Remodelling a nanobody interface with the ribonuclease P protein

The target was the ribonuclease P protein component from Gammaproteobacteria: MTASNPSQALLRRTAGFPRLKRLTKAKDFGRVFANPTRSSDRYFTALSHPNTGNTARLGLTVSRRIARNAVDRNRLKRLVREVFRCQQDLPLLDFVVLANKAAPAAENRVLRDSLQRHFDILVARMD

The starting binder was a nanobody (VHH) of 113 residues: EVQLVESGGGVVQPGGSLRLSCVASRIFDDLFPEAWYRQTPGNQRDWLATIVFDDFEFYADSVKGRFTVSRDNAKNTVYLQMNSLRPEDTALYYCRDYYGRYWGQGTLVTVSS

The predicted pose of the binder on its target:
């Protein structure tokens, strides 16, 4: 089976969440928590803080208190990563996204719209 | 009306320990305490620790290894266990809710010989 379709190759590249764009260290999360810009609704809380690297980065958490099943937590994580990777020309911000109680039961379209609004707000508040 | 109440502050000698508590009012269904900050006069509030519900803990470098945040979901309460206290830990300690809407009134911690 070959993946020679240019659209599929583009989707694979843009669907990726490379390690360079991930917040993985506790120290990096701590910098965001120390002095964040916040945007929150019933589905997500999104935080941001300027970074000194060369790209925007994303950290995310989905608590077992929010979604008890691993399948539900993974669904929410994938939606957050998808929306993040599709953002264009993000400033040099570290983002942390936390899922809220209404997120597991919500439709994907509602969740994507919420996340898009949060990214838009956090970018707009970057001054 | 009081949304978050901090307690457990007091006077302690260097090297001592204190445990702070932050209780969220049950009148508000979506009020969850999450984070601890402290403030000295003339300065902004410094972030210390965050617990995301009860799964993930994050700490400022200045307190890592000495302070521990934890949660009791049944009591809608978050705790800050402070060990190996130093004079520079003297401050007014605040908690903050998950959505960042509210602060508690603060509880004073004084570390002096």
């Amino acid at each position: 089976m070959t993946a020679s379709n240019p659209s599929q190759a583009l989707l694979r590249r843009t669907a990726g969440f490379p390690r360079l764009k991930r917040l993985t260290k506790a120290k990096d999360f701590g910098r965001v928590f120390a002095n964040p810009t916040r945007s929150s609704d019933r589905y997500f809380t999104a935080l941001s803080h300027p970074n000194t690297g060369n790209t925007a980065r994303l950290g995310l958490t989905v608590s077992r208190r929010i979604a008890r099943n691993a399948v539900d937590r993974n669904r929410l994580k994938r939606l957050v990563r998808e929306v993040f990777r599709c953002q264009q020309d993000l400033p040099l911000l570290d983002f942390v996204v936390l899922a809220n109680k209404a997120a597991p039961a919500a439709e994907n379209r509602v969740l994507r719209d919420s996340l898009q609004r949060h990214f838009d707000i956090l970018v707009a508040r970057m001054d | 009306e009081v949304q978050l109440v901090e307690s457990g502050g007091g006077v302690v000698q260097p090297g001592g320990s204190l445990r702070l508590s932050c209780v969220a009012s049950r009148i508000f269904d979506d009020l969850f305490p999450e984070a601890w900050y402290r403030q000295t006069p003339g300065n902004q509030r410094d972030w210390l620790a965050t617990i995301v519900f009860d799964d993930f803990e994050f700490y400022a470098d200045s307190v890592k290894g000495r302070f521990t945040v934890s949660r009791d979901n049944a009591k809608n309460t978050v705790y800050l266990q402070m060990n190996s206290l130093r004079p520079e830990d003297t401050a007014l300690y605040y908690c903050r809710d998950y959505y960042g809407r509210y602060w508690g009134q603060g509880t004073l911690v004084t570390v002096s010989s």

The site comprised a helical surface around target Phe29 and Phe33, neighbouring strands bearing Arg38, Thr61 and Leu98, and a basic loop from Ser63 to Ile66. The nanobody approached it with its three complementarity-determining regions (CDRs) and framework Trp47. Residues were numbered sequentially along each chain, not by an antibody scheme. All structures and outcomes reflected a computational view of the interface, with nothing measured in the laboratory. Each design was made from, and compared with, the best so far, called the working design.

The first design carried Phe32→Ile/Tyr99→Asp. In CDR1, Phe32 had rested against target Arg65, while Tyr99 in CDR3 had grazed target Arg38, Ser40, Asp41, Thr45 and Asn100. According to the prediction, the pair made the binder far worse at holding the target. No reliable pose emerged, so the cause could not be traced, although a new carboxylate near target Asp41 may have been repelled.

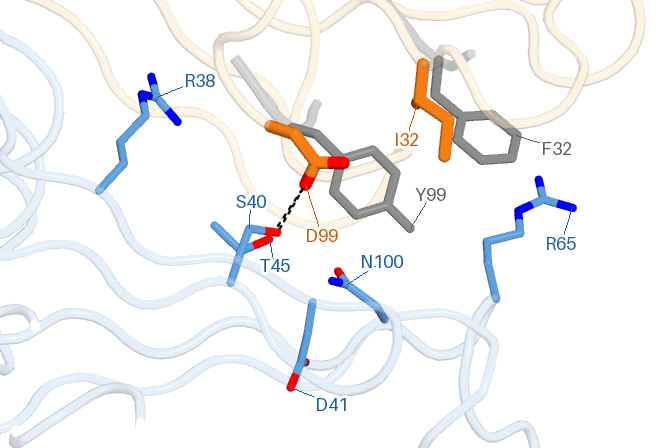
Tyr99→Asp and Phe32→Ile near target Asp41 and Arg65, with old side chains in gray, new ones in orange and target residues in blue. Dashes in these pictures mark polar contacts in a single prediction; some don't hold up in repeat predictions, and the text doesn't count them.

Thr50→Asp/Tyr99→Pro altered the same tyrosine and a CDR2 threonine that had lain against target Phe33. Where these replacements were made, predicted affinity fell steeply. The binder could not be placed with confidence. A charge beside an aromatic ring and a proline constraining CDR3 were both plausible liabilities.

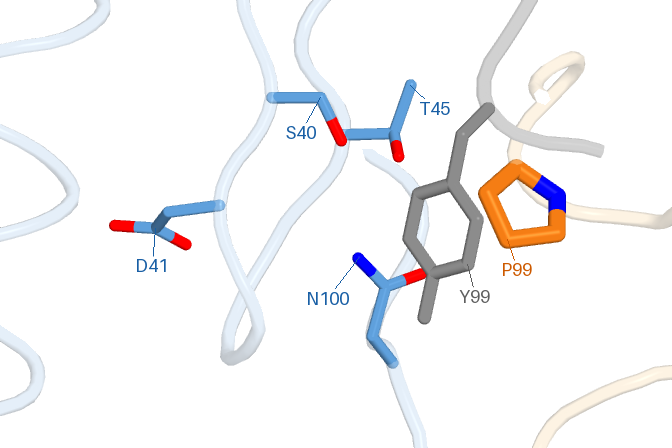
Tyr99→Pro beside target Ser40, Asp41, Thr45 and Asn100.

Val52→Pro/Tyr98→Ser involved two residues that had leaned on target Leu98, with Tyr98 in CDR3 also touching and hydrogen bonding to target Asn100. With both in place, the modelled binder appeared to underperform the working design. Its position was uncertain, but less nonpolar cover for the leucine or a distorted CDR2 might have been responsible.

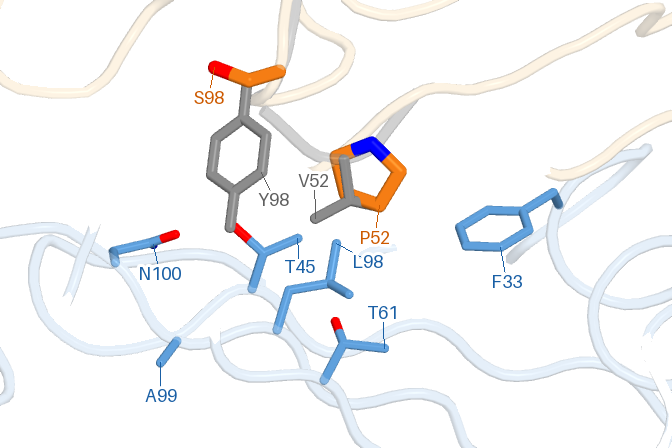
Tyr98→Ser and Val52→Pro near target Leu98 and Asn100, with the variant laid onto the earlier pose.

Phe53→Leu/Asp55→Pro lay in CDR2. Phe53 had covered target Ser63, Arg65 and Ile66, and Asp55 had hydrogen bonded to target Ser63 and the Arg64 backbone. The prediction had this binder holding the target far less well, and gave no dependable complex. Proline's side chain cannot form hydrogen bonds, which may have loosened the attachment to the basic loop.

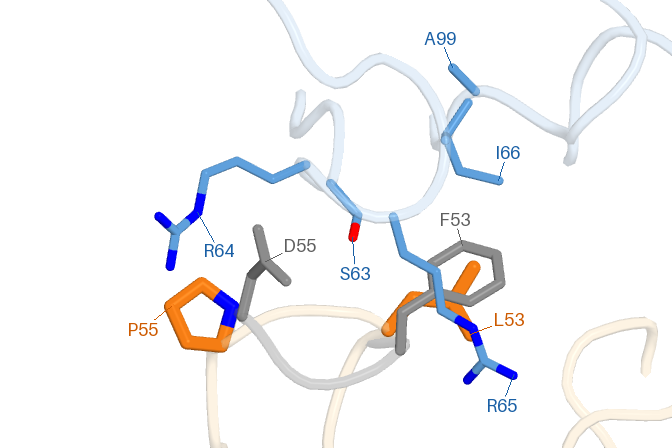
Phe53→Leu and Asp55→Pro beside target Ser63 to Ile66.

Asp55→His/Arg96→Ser exchanged that same aspartate and a CDR3 arginine lying close to the like charge of target Arg38. Computed affinity dropped sharply, and no convincing pose was found. Any relief of repulsion was apparently outweighed, perhaps because a rigid histidine ring fitted the loop poorly.

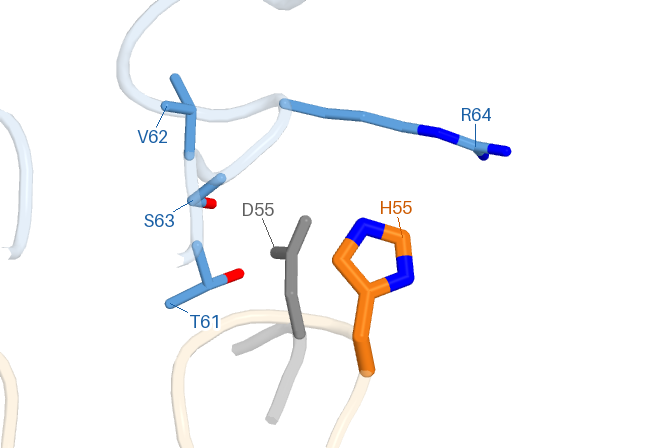
Asp55→His beside target Thr61 to Arg64.

Tyr98→Asp/Gly100→Glu replaced the tyrosine adjoining target Leu98 and Asn100 and a CDR3 glycine that had brushed target Arg38. The resulting binder was predicted to fall far short of the working design, with no settled placement. Acidic groups might have suited the arginine, but trading an aromatic ring for a charge beside leucine was probably costly.

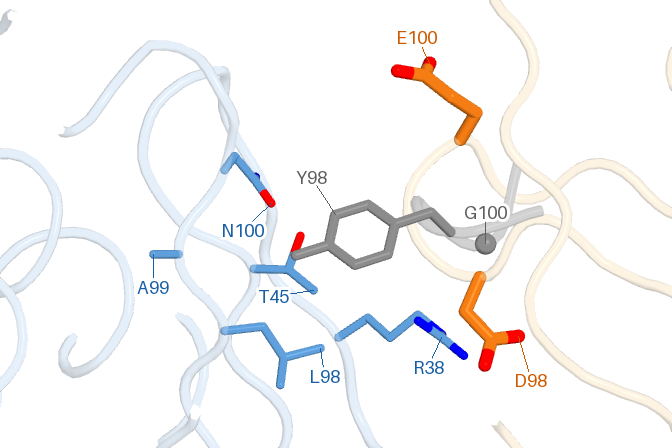
Tyr98→Asp and Gly100→Glu near target Arg38, Leu98 and Asn100, with the variant laid onto the earlier pose.

In Phe58→Tyr/Tyr99→Asp, the lightly engaged Tyr99 was changed along with a CDR2 ring that had nestled against target Phe29 and Phe33. According to the prediction, the binder became worse at holding the target. Tyr58 kept both aromatic partners, but Asp99 no longer reached target Asp41 or Asn100, and binder Phe53 and Asn73 lost hold of target Arg65. Either loss could have contributed.

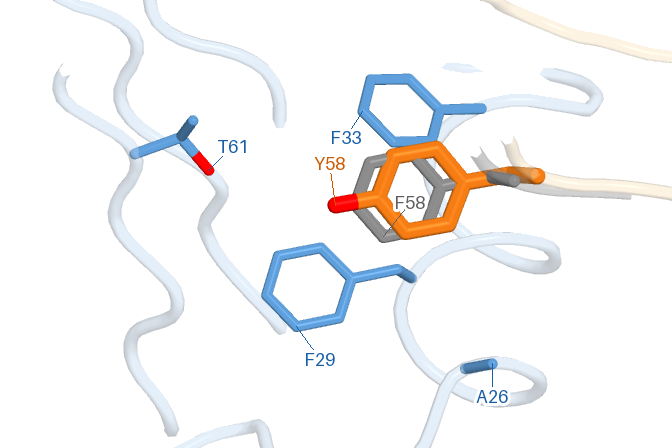
Phe58→Tyr among target Ala26, Phe29, Phe33 and Thr61.

Asp54→Ile/Tyr99→Leu made two peripheral residues aliphatic, Asp54 in CDR2 having only skimmed target Ser63. Where this was done, predicted affinity slipped. No trustworthy pose was available to explain the decline, though greasy side chains may have been ill suited to such polar surroundings.

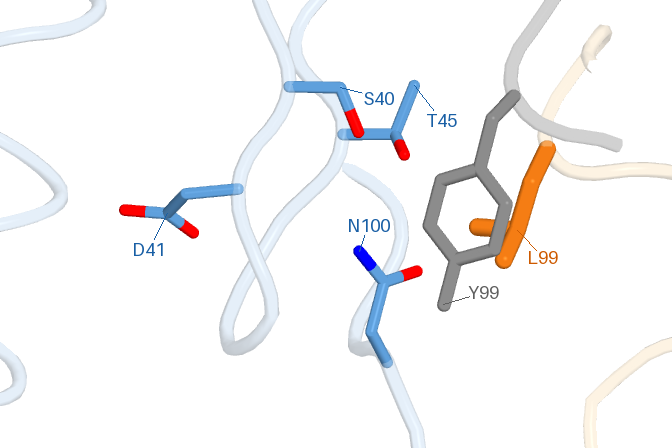
Tyr99→Leu beside target Ser40, Asp41, Thr45 and Asn100.

Asp54→Thr/Gly100→Ser altered the residues that had made glancing contact with target Ser63 and Arg38, respectively. With these in place, the modelled binder appeared to outbind the working design by a wide margin, and it became the new working design. Thr54 only grazed target Arg65, but the backbones of Ser100 and binder Asp97 hydrogen bonded to target Arg38, and binder Phe58 reached target Ala26. Binder Arg71 also moved clear of the like-charged target Arg65. A better seated CDR3 was a plausible explanation, although neither replacement was tested alone.

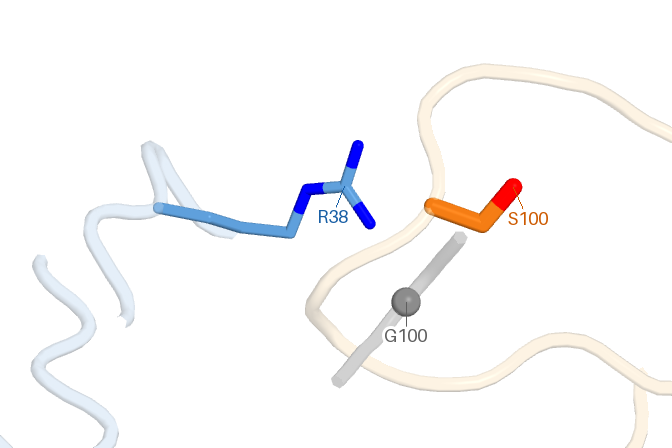
Gly100→Ser beside target Arg38.

Phe53→Asp/Phe56→Ser removed two CDR2 rings, the first then touching target Ser63 and Ile66 and the second target Thr61 and Ser63. The prediction made this binder worse at holding the target. The pose shifted: Asp53 formed a salt bridge with target Arg64, but Ser56 scarcely reached target Thr61 and binder Asp55 lost target Ser63. The new charge pair seemingly could not repay the lost packing.

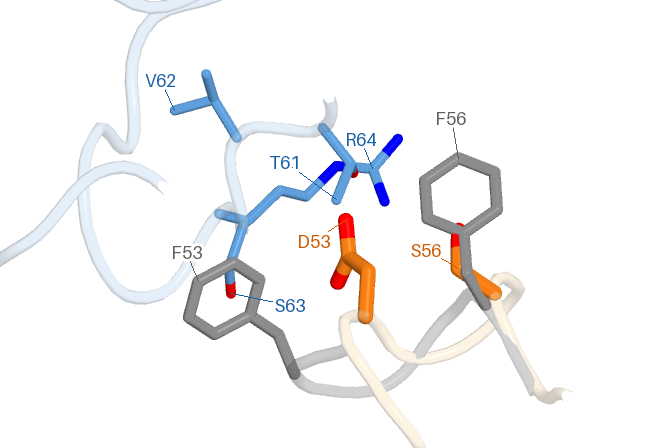
Phe53→Asp and Phe56→Ser beside target Thr61 to Arg64, with the old binder laid onto the new pose.

Phe53→Asp/Arg101→Asp combined the same replacement at position 53 with a charge reversal in CDR3, where Arg101 had been just within reach of target Arg38. Predicted affinity climbed, and both replacements were carried forward. Asp53 hydrogen bonded to target Ser63 and formed a salt bridge with Arg65, while Asp101 paired with target Arg38. Charge complementarity probably helped, and the contrast with the preceding design suggested that losing Phe56, gaining Asp101, or both had made the difference.

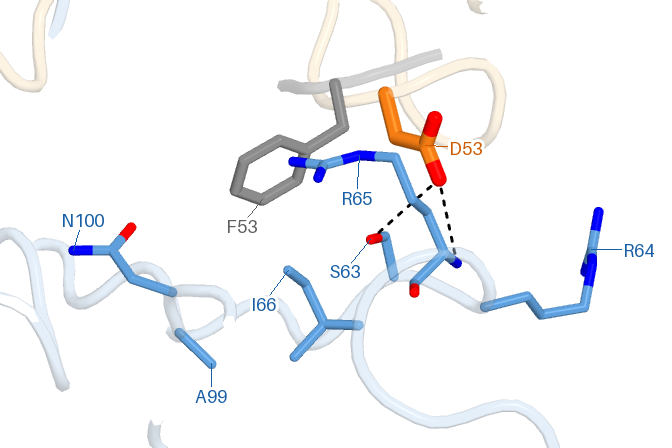
Phe53→Asp near target Ser63, Arg64, Arg65 and Ile66.

Asp55→Gln/Ser100→Thr came next. Asp55 had been touching target Ser63 and hydrogen bonding to the Arg64 backbone, while Ser100 now only brushed target Arg38. With this pair, the binder was predicted to outbind the working design, which it replaced. Gln55 kept the backbone bond and also lay along target Arg64, Thr100 remained peripheral, and binder Tyr99 gained target Asp41 and Arg42. Position 55 therefore seemed to suit a flexible polar side chain without requiring a charge.

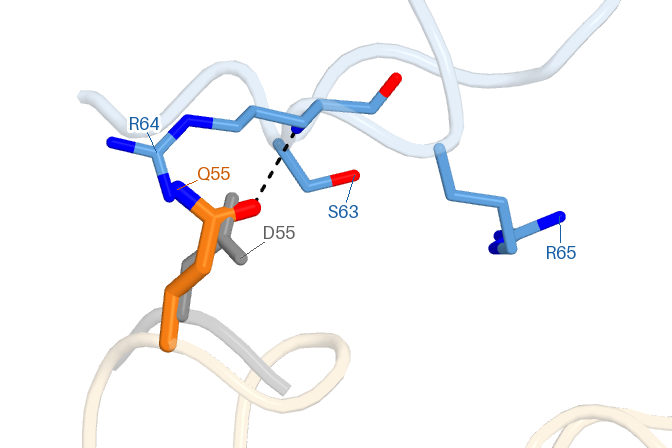
Asp55→Gln beside target Ser63, Arg64 and Arg65.

Phe56→Tyr/Tyr98→Phe added one hydroxyl and removed another. Phe56 had rested on target Thr61. Tyr98 by now lay against target Phe33, Pro36 and Leu47, hydrogen bonding to the Phe33 backbone and, through its own backbone, to Arg38. According to the prediction, the binder held the target less well. Tyr56 kept its contact, whereas Phe98 lost both target Pro36 and the bond to Phe33, pointing to the missing hydroxyl as the likelier cause.

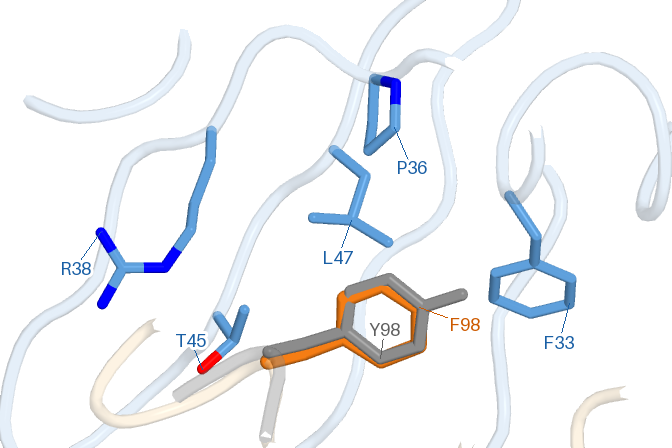
Tyr98→Phe among target Phe33, Pro36, Arg38 and Leu47.

In Asp53→Ser/Tyr99→Ser, the aspartate had been touching target Ser63 and bonding to the Arg65 backbone. Tyr99 had made backbone hydrogen bonds to target Arg38 and Ser40 while contacting Asp41, Arg42 and Asn100. Predicted affinity was roughly preserved, and the working design stood. Ser53 found the backbone of target Val62, and Ser99 kept only the bond to target Arg38. Neither original side chain seemed indispensable, though opposing effects might have cancelled.

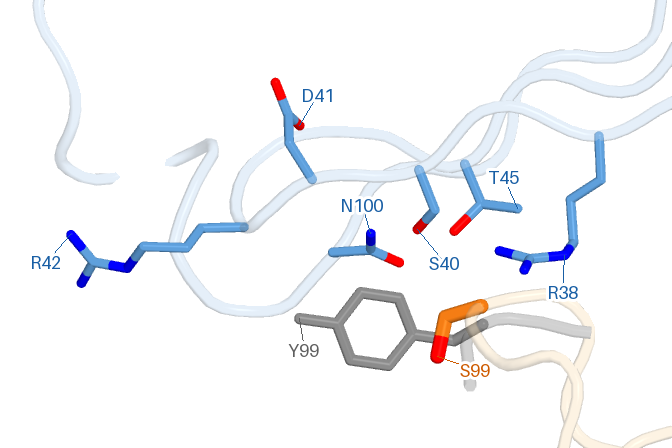
Tyr99→Ser near target Arg38, Ser40, Asp41, Arg42 and Asn100.

Phe32→Ile/Tyr99→Val changed that tyrosine again, together with the ring lying against target Arg65. With both in place, the modelled binder appeared to underperform the working design. Ile32 still met the arginine, and Val99 retained only the backbone bond to target Arg38. Since serine had shed the same contacts without evident cost, those losses did not explain the result, and valine's branched, nonpolar shape may have mattered instead.

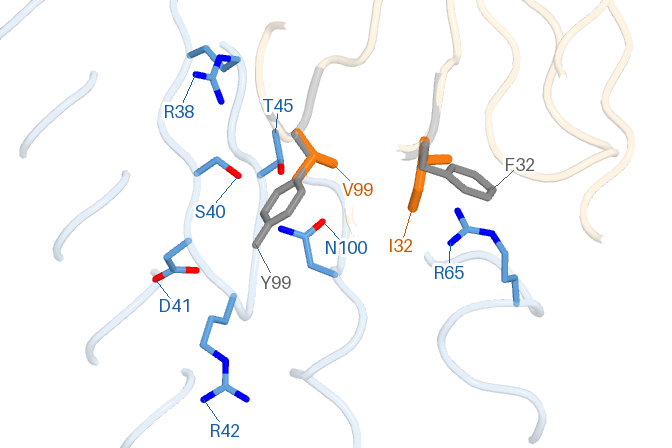
Tyr99→Val and Phe32→Ile near target Arg38, Ser40, Asp41 and Arg65.

Phe32→Ile/Pro33→Ala paired the same replacement beside target Arg65 with one at the adjacent CDR1 proline, which had no steady target contact. The prediction made this binder better at holding the target, and it became the working design. Ile32 now settled against target Ile66 and Leu98, Ala33 grazed that leucine, and the backbones of binder Asp29 and Leu31 hydrogen bonded to target Arg65. Removing the proline may have freed CDR1 to reach this nonpolar patch, which Ile32 had not done in the preceding design.

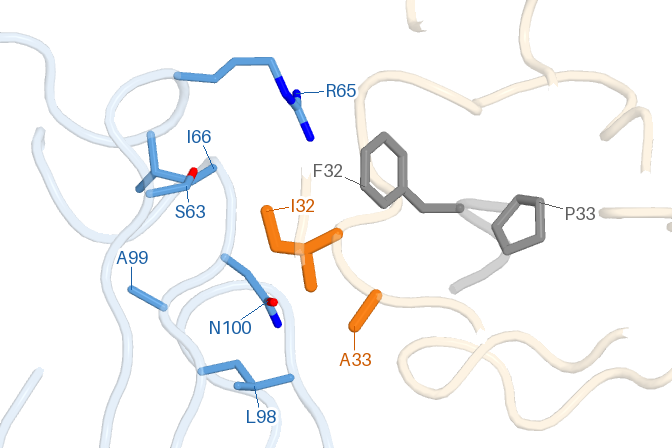
Phe32→Ile and Pro33→Ala near target Arg65, Ile66 and Leu98, with the old binder laid onto the new pose.

Asp29→Trp/Tyr98→Val replaced a CDR1 residue whose backbone bonded to target Arg65, and the tyrosine lodged among target Phe33, Pro36 and Leu47. Computed affinity fell steeply. Trp29 made no lasting contact, and Val98 lost those partners, touching target Leu98 instead while keeping its backbone bond to Arg38. Binder Asp53 also lost its salt bridge with target Arg65. Both ends of the interface appeared to have been disturbed.

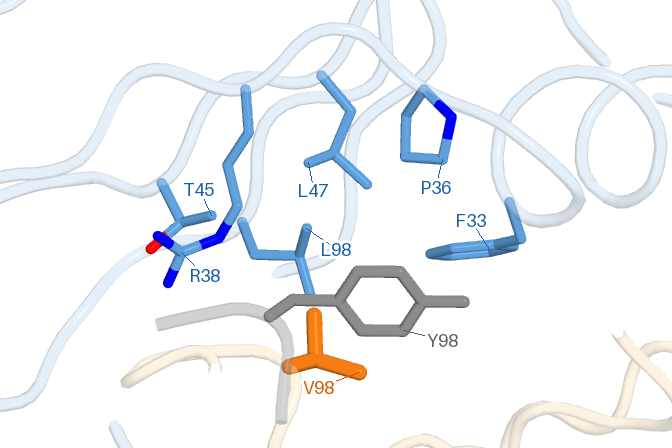
Tyr98→Val near target Phe33, Pro36, Leu47 and Leu98.

Phe58→Ser/Tyr98→Val combined the same valine with removal of the ring spanning target Ala26, Phe29 and Phe33. This binder was predicted to trail the working design by a long way. Ser58 hydrogen bonded to the backbone of target Ala26 but left both phenylalanines. Val98 still touched target Phe33, without the bond to its backbone or the reach to Pro36 and Leu47. The small side chains probably left this hydrophobic surface poorly covered.

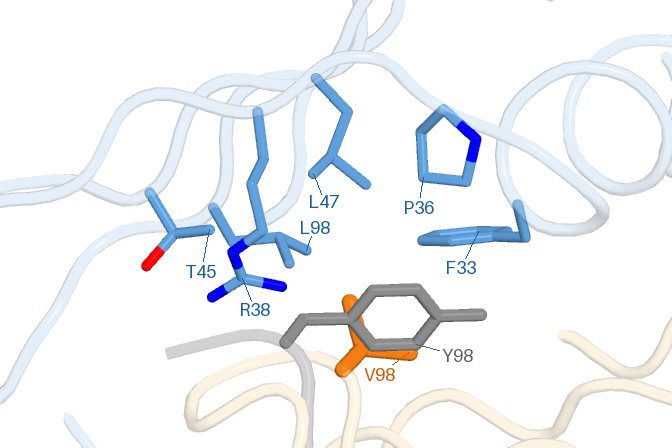
Tyr98→Val beside target Phe33, Pro36, Arg38 and Leu47.

Asp29→Asn/Thr50→Ser made conservative changes to residues that had engaged target Arg65 and Phe33, respectively. According to the prediction, the binder was no better or worse at holding the target, and the working design was retained. Both contacts survived, suggesting that the charge at position 29 and the methyl group at position 50 contributed little.

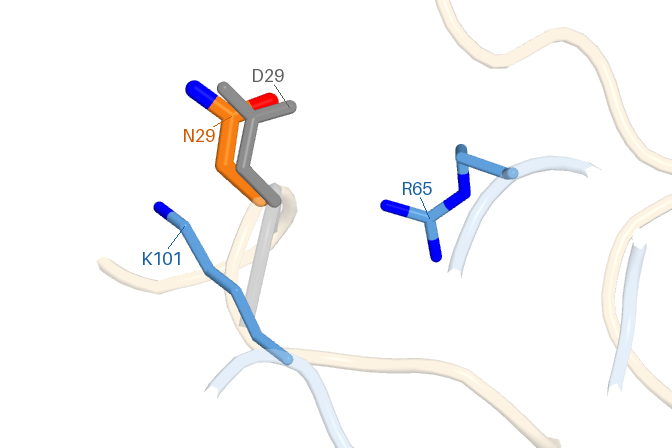
Asp29→Asn near target Arg65 and Lys101.

The best design overall carried Phe32→Ile/Pro33→Ala/Phe53→Asp/Asp54→Thr/Asp55→Gln/Gly100→Thr/Arg101→Asp. It was predicted to bind far better than the starting nanobody, with a confidently modelled interface, and its sequence was: EVQLVESGGGVVQPGGSLRLSCVASRIFDDLIAEAWYRQTPGNQRDWLATIVDTQFEFYADSVKGRFTVSRDNAKNTVYLQMNSLRPEDTALYYCRDYYTDYWGQGTLVTVSS

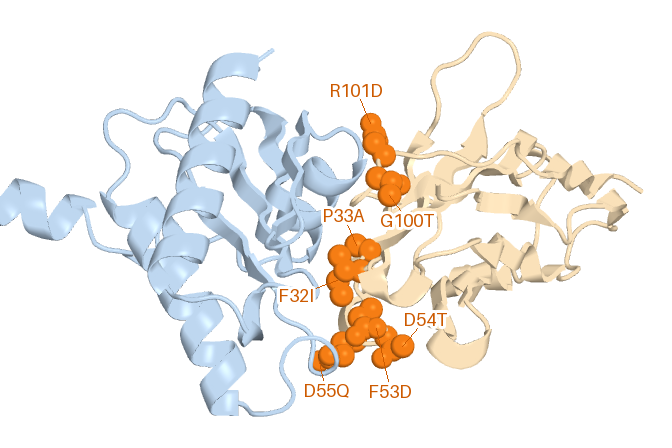
The final complex, with the target in pale blue, the binder in pale orange and side chains that differ from the start as orange spheres.

Taken together, the predictions favored aromatic cover of the surface around target Phe29 and Phe33, supplied by binder Trp47, Phe58 and Tyr98, with a small neutral residue at position 50. Tyrosine seemed especially apt at position 98, offering both a ring and a hydroxyl, and every design that replaced it fared worse. Binder Phe56 covered target Thr61, while Val52 and Ile32, the latter accompanied by Ala33, provided aliphatic contact with the patch formed by target Leu98 and Ile66.

Around this core, the predictions favored acidic or polar partners for the target's arginines: Asp101 and the CDR3 backbone for Arg38, Asp53 and the CDR1 backbone for Arg65, and Gln55 for Arg64. Small hydroxyl-bearing residues at binder positions 54 and 100 accompanied the largest gain, and serine appeared tolerable at 53 and 99. Because replacements were always paired, individual contributions remained inferences. With that caution, the predictions argued against shrinking the rings at binder positions 56, 58 and 98, introducing proline into CDR2 or CDR3, placing acidic residues at 50, 98 or 99, and putting aliphatic side chains at the polar edge beside position 99.